The target was a PAS domain-containing protein from Rhodospirillales.

Target sequence: MLIPHGDFKVARIVKSDFMDIGDLDVPGLLKAHGYWDKVRAGRVGPPRREFRLEALPAEVIPCMAVVDFIGPPLDFYYRFFGTRMVEVAGQELTGRRYHADNISGYGFVNAEIFPIMIEQRRPICSRTQWVSVRGLDITTTTVRLPLSEDGETITGGVTANNFQTGHI

Starting minibinder sequence: VKKLEKAIEKKLKEIAKIKDKKEKLKELKKFRAALRKKQRSVKTTNKEFSVLFMGLKEVNELIMALESQ

Here is the predicted structure of the unmutated complex.
Amino acid sequence: MLIPHGDFKVARIVKSDFMDIGDLDVPGLLKAHGYWDKVRAGRVGPPRREFRLEALPAEVIPCMAVVDFIGPPLDFYYRFFGTRMVEVAGQELTGRRYHADNISGYGFVNAEIFPIMIEQRRPICSRTQWVSVRGLDITTTTVRLPLSEDGETITGGVTANNFQTGHI
Amino acid sequence: VKKLEKAIEKKLKEIAKIKDKKEKLKELKKFRAALRKKQRSVKTTNKEFSVLFMGLKEVNELIMALESQ
């Protein structure tokens, strides 16, 4: 859960759009996708141990998350939540586990998109306009990339994000 | 796309009229499942996919609000 209930503003989703990665001009996301595609080598995704964050540009890594999928029922375990992600979300998620059907705020975006990525067995690219817990208008462009320990079953995901102030 | 938006809005208004909390929650979860099923049949780049995504967001928020009461 990105937002503790009771005492804090809940992040609000204004709009979400979806596109092919080729329609984006966001270099950091294209680099993350390109690296993923190289390492997966034709599999649905690489094993987590083969996806090395340090192989990506230093400016991209803070905007990334690595998530294990646990279940059924589906839970998300955050193995890595970059420092820019923490700043934008207002909360550190590394080492935390969430049930996919019990997530609110921006966590809803992951909870709905990761199952689609799993089913379609391919990256999913989205752009979401939202209001952060601090009341900031943010546009977040995300590529979600499958991870697979055996090359067949999707067991995790990587997100690479770009954050822009304002809504389009 | 506009037709789908109106259909979702109409269904949510119908569900909103349900007074019993338990019945309303059941209908919301049923509608959420239907929206997810329809979304799975649409390409992600189709405008309807985004409309269904936003419909799912609204349904999920209503479910969470009811469960918090």

All structures and effects described here were predicted by computation and assessed at the binding interface, not measured.

The first step, F49Y, changed a residue in binder helix 3 that lay against target F18 and I116. Predicted affinity decreased, and the starting design remained the parent. The variant could not be placed on the target with confidence, so a poor fit of the added hydroxyl is only a guess.

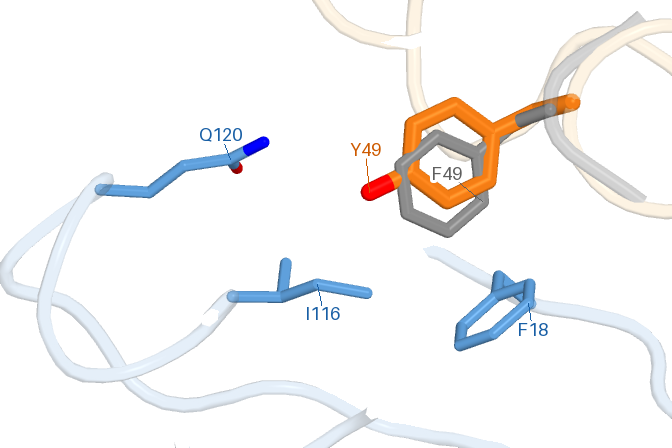
F49Y, with the old side chain in gray, the new one in orange, and target F18, I116 and Q120 in blue. Here and below, any dashes link polar atoms that lie close in one sampled model; the description keeps to bonds found in a majority of the models.

V42P replaced a binder loop residue that had no consistent contact with the target. The predicted effect was positive, and the variant became the parent. P42 only grazed target Q120, but the backbones of binder Q39 and S41 gained hydrogen bonds to it, and Q39 met target I116. Binder T44, T45 and F53 lost contact with target R122, M19 and F18, respectively. Proline probably acted by reshaping the loop.

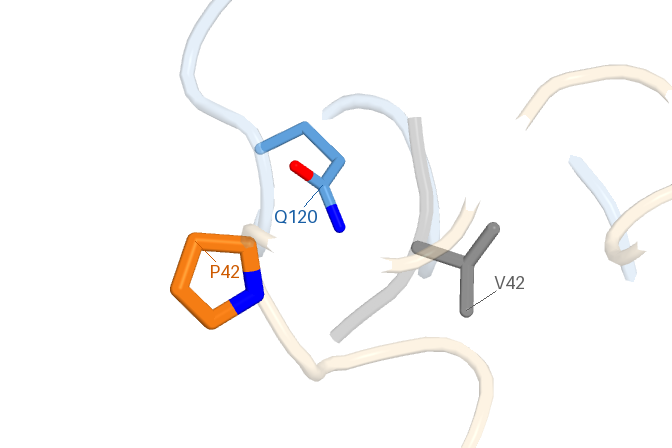
V42P beside target Q120, with the old binder laid onto the new pose.

K57M removed a helix 3 lysine that touched target I13 and F108 and hydrogen-bonded to the I13 backbone. Predicted affinity fell, so lysine stayed. Methionine preserved the packing but not the hydrogen bond, suggesting that the amino group mattered. Binder Q39 and F49 also lost interactions with target Q120.

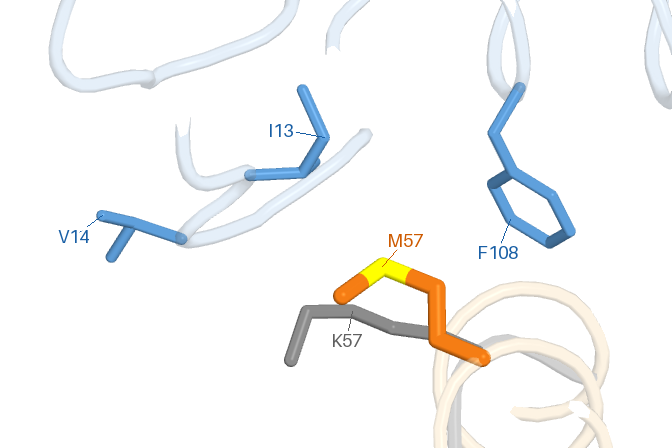
K57M near target I13, V14 and F108.

R36K and N46W were made together. Binder R36, in helix 2, formed a salt bridge with target E112, while N46, in helix 3, touched target F18 and M19 and hydrogen-bonded to D20. The predicted effect was strongly negative, and both were dropped. W46 kept those partners and reached target R122, but K36 lost the salt bridge, and the backbone bonds from binder Q39 and S41 to target Q120 disappeared. Either change could have been responsible.

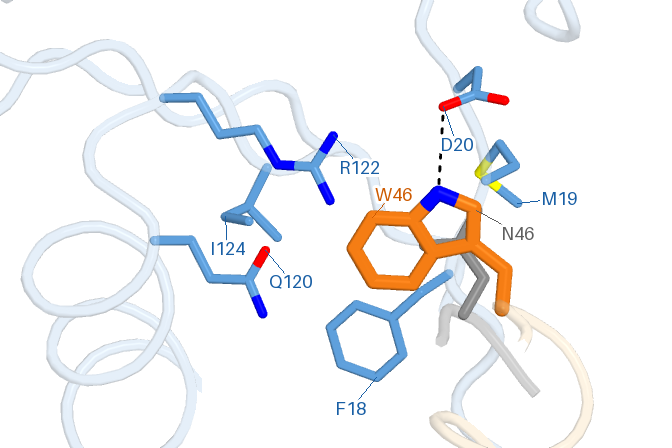
N46W among target F18, M19, D20 and R122.

N46Y alone replaced the same asparagine beside target F18, M19 and D20. Predicted affinity decreased sharply, leaving the parent in place. Tyrosine engaged D20 more extensively, but binder S50 traded its bond to the target F18 backbone for one to D17, and binder Q39 and F49 lost interactions with target Q120. The ring may have shifted the binder unfavorably in this parent.

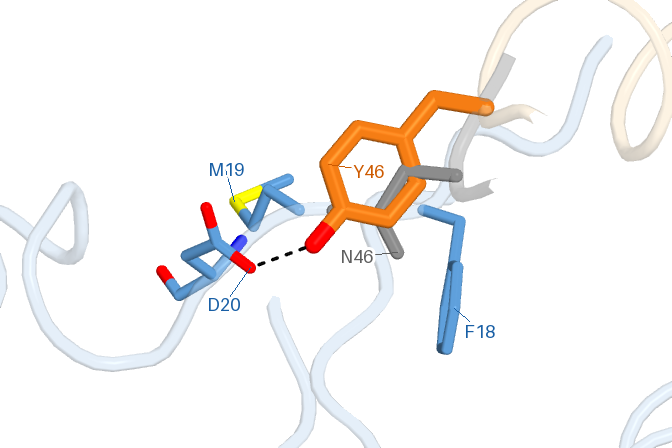
N46Y with target F18, M19 and D20.

The next step paired K21P and R40Y in helix 2, where K21 made no regular target contact and R40 rested on target E119. Predicted affinity increased, and both changes were carried forward. P21 stayed out of contact, whereas Y40 covered target P115, I116 and E119 and bonded to Q120 through its own backbone. Binder F53 also regained target F18. Ring packing against the target helix is the likelier explanation, although this step did not separate the changes.

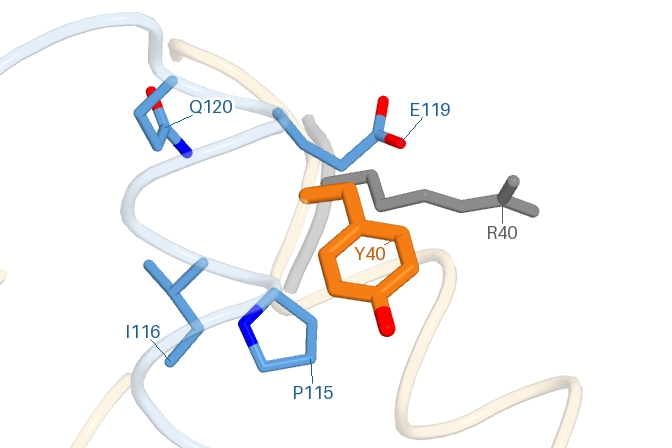
R40Y with target P115, I116, E119 and Q120.

Y40N and M64S replaced that tyrosine along with a helix 3 methionine that touched target I103 and S104. The predicted effect was large and negative, and neither was kept. No reliable binding arrangement emerged. Both changes substituted small polar groups for large packing surfaces, so either might have contributed.

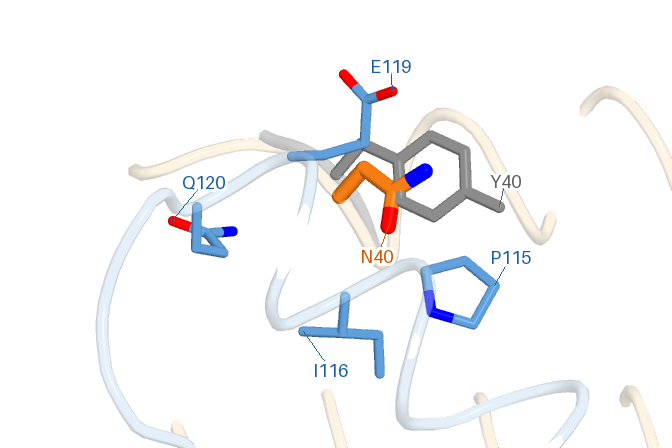
Y40N near target P115, I116, E119 and Q120, with the variant laid onto the parent's pose.

N46Q lengthened the binder side chain that met target F18, M19 and D20. Predicted affinity dropped steeply, and asparagine was retained. Glutamine kept these partners and added a bond to the M19 backbone, but binder F53 lost its packing on target I13, and binder K57 its hydrogen bond there. The extra length may have displaced the rest of helix 3.

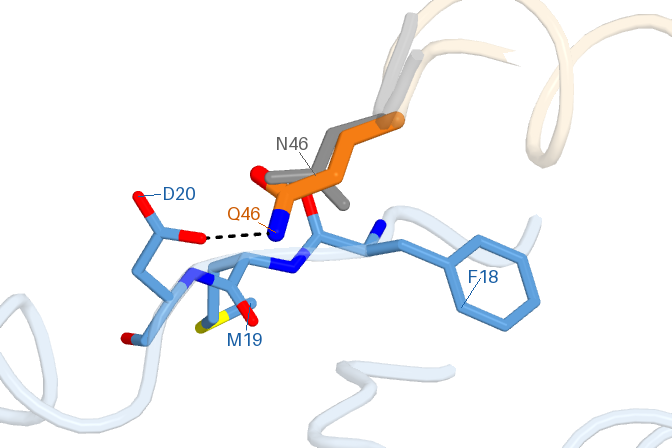
N46Q with target F18, M19 and D20.

F49E put an acid in place of the ring that contacted target F18 and I116. The predicted effect was roughly neutral, and the parent stood. E49 kept F18, gave up I116 and hydrogen-bonded to target Q120, while binder Y40 lost its own bond to Q120. These gains and losses may have canceled.

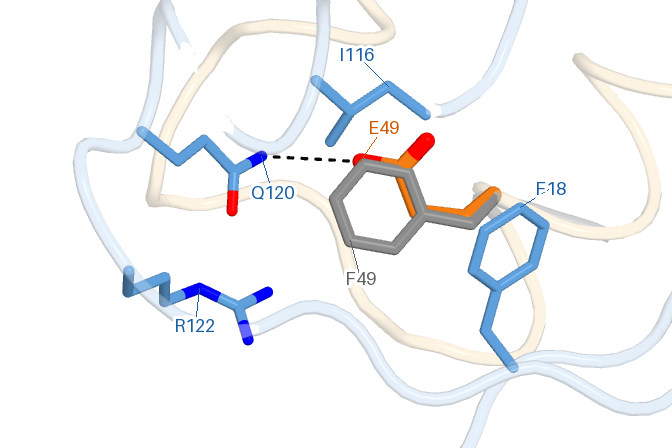
F49E among target F18, I116, Q120 and R122.

S50E changed a helix 3 serine that hydrogen-bonded to the backbone of target F18. A large decrease in predicted affinity ruled it out. The modelled complex was too uncertain to assign contacts. Glutamate may have been too long to sit against the target strand, or been repelled by target D17.

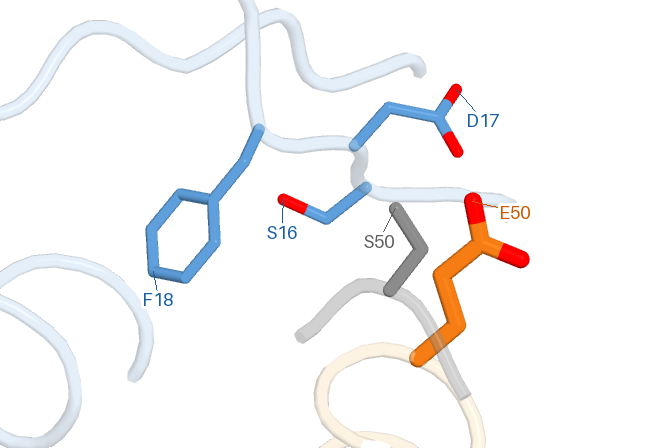
S50E beside target S16, D17 and F18.

Y40N was then made alone, removing the ring that lay across target P115, I116 and E119. The predicted effect was strongly negative, and tyrosine stayed. Even with binder M64 intact, no dependable placement was found, which supports an important packing role for Y40.

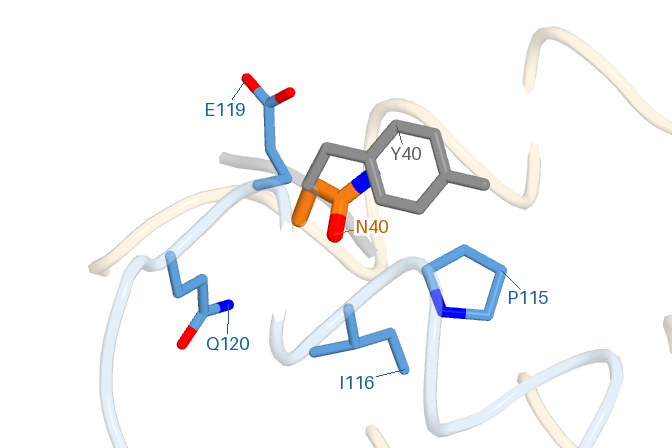
Y40N with target P115, I116, E119 and Q120.

F49L exchanged the ring on target F18 and I116 for a smaller aliphatic group. Predicted affinity rose, giving a new parent. Leucine kept both partners, although binder Y40 lost its bond to target Q120 and binder F53 left target I13. The contacts do not explain the gain. A preference for modest, nonpolar bulk would fit the results with leucine, glutamate and tyrosine.

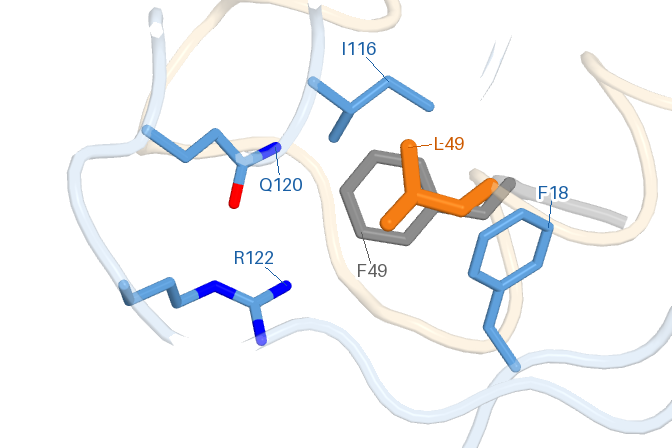
F49L among target F18, I116, Q120 and R122.

S50T added a methyl group to the serine bonded to the target F18 backbone. Predicted affinity was essentially unchanged, and the change was not adopted. Threonine kept the bond and also touched target D17, suggesting that either small hydroxyl residue suited this site.

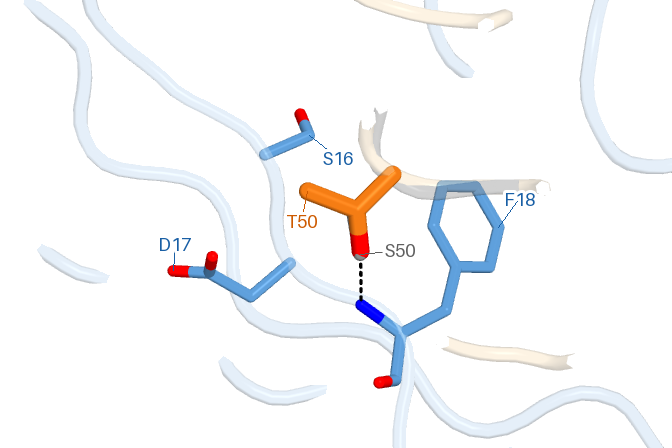
S50T beside target S16, D17 and F18.

N46Y was repeated in the current parent, where N46 touched target F18 and M19 and hydrogen-bonded to D20 and R122. The predicted effect was about neutral, so asparagine remained. Tyrosine kept all these partners except R122. Binder R36 gained a salt bridge to target D101, and binder S50 moved from target F18 to S16 and D17. Meanwhile, binder L49 left target I116, and binder K57 lost its hydrogen bond. The contrast with the earlier N46Y step suggests that the cost of this ring depended on the surrounding binder sequence.

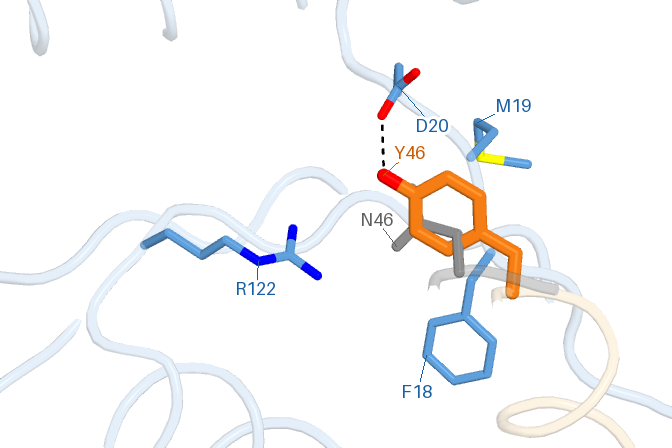
N46Y with target F18, M19, D20 and R122.

R36F replaced the arginine that paired with target E112. Predicted affinity decreased, and the change was discarded. Phenylalanine found no stable partner, binder F53 lost target F108 and V109, and binder K57 lost its bond to target I13. The salt bridge may therefore help hold the wider interface in position.

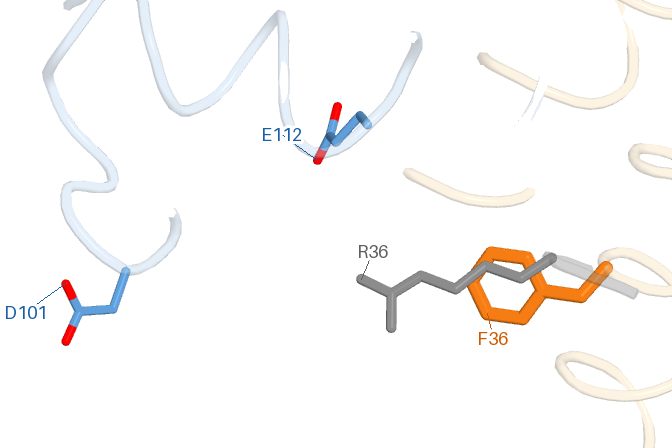
R36F near target D101 and E112.

S41N altered a loop residue whose backbone hydrogen-bonded to target Q120. Predicted affinity held about level, and serine was kept. Asparagine made the same bond, as expected for an interaction that does not use the side chain.

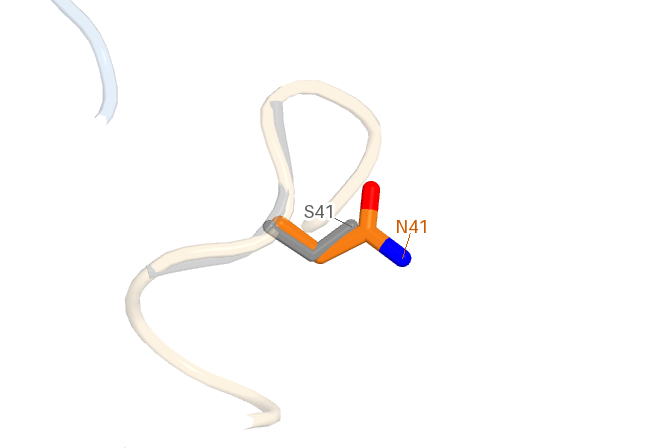
S41N, with no target residue close enough to be drawn.

Q39A shortened a helix 2 residue that touched target I116 and bonded through its backbone to target Q120. The predicted effect was positive, and the variant became the parent. Alanine preserved both interactions, so the contacts offer no explanation. Its strong helix preference or small size may have helped.

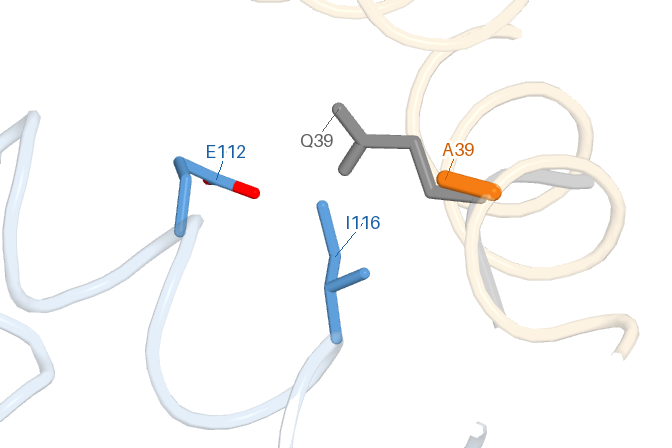
Q39A near target E112 and I116.

R32F and A39Y introduced aromatic rings into helix 2, where R32 only brushed target I103 and A39 contacted target I116 and Q120. Predicted affinity decreased greatly, and both were rejected. F32 reached target F108, while Y39 packed against target F18, E112 and I116 and bonded to the E112 backbone. However, binder positions 39 and 41 lost their backbone bonds to target Q120, which now bonded to binder T44, and binder Y40 left target E119. Bulk at position 39 may have displaced this segment, but neither change was tested alone.

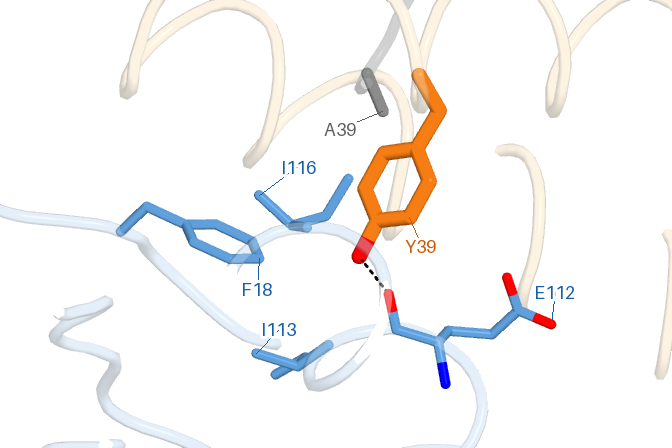
A39Y among target F18, E112, I113 and I116.

The best design carried K21P, Q39A, R40Y, V42P and F49L. Its predicted affinity was far higher than that of the starting design, and its interface was modelled with confidence.

Final sequence: VKKLEKAIEKKLKEIAKIKDPKEKLKELKKFRAALRKKAYSPKTTNKELSVLFMGLKEVNELIMALESQ

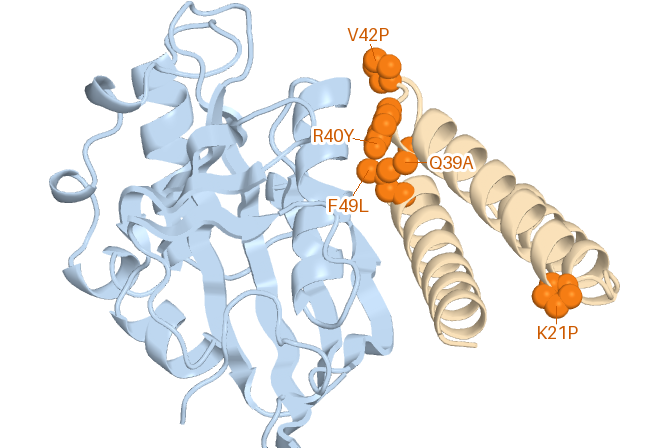
The final complex, with the target in pale blue, the binder in pale orange and side chains that differ from the start as orange spheres.

On binder helix 2, the predictions favor arginine at 36 to pair with target E112, a small residue at 39 against target I116, and tyrosine at 40 across target P115, I116 and E119. They also favor proline at loop position 42, which appears to present the backbones of 39 and 41 to target Q120.

On helix 3, they favor asparagine at 46 beside target F18, M19 and D20, leucine at 49 against target F18 and I116, a small hydroxyl residue at 50 for the target F18 backbone, and lysine at 57 for the target I13 backbone. Binder F53, M54, N60 and M64 complete the packing, with F53 lying among target F18, F108, V109 and I113, but none was varied alone.

The predictions argue against losing the charged interactions at 36 and 57, placing asparagine at 40, or using tyrosine at 49 or glutamate at 50. Larger residues at 46 were neutral at best, and bulk at 39 is suspect. Added local contacts often brought no predicted benefit when hydrogen bonds involving the backbone were lost elsewhere.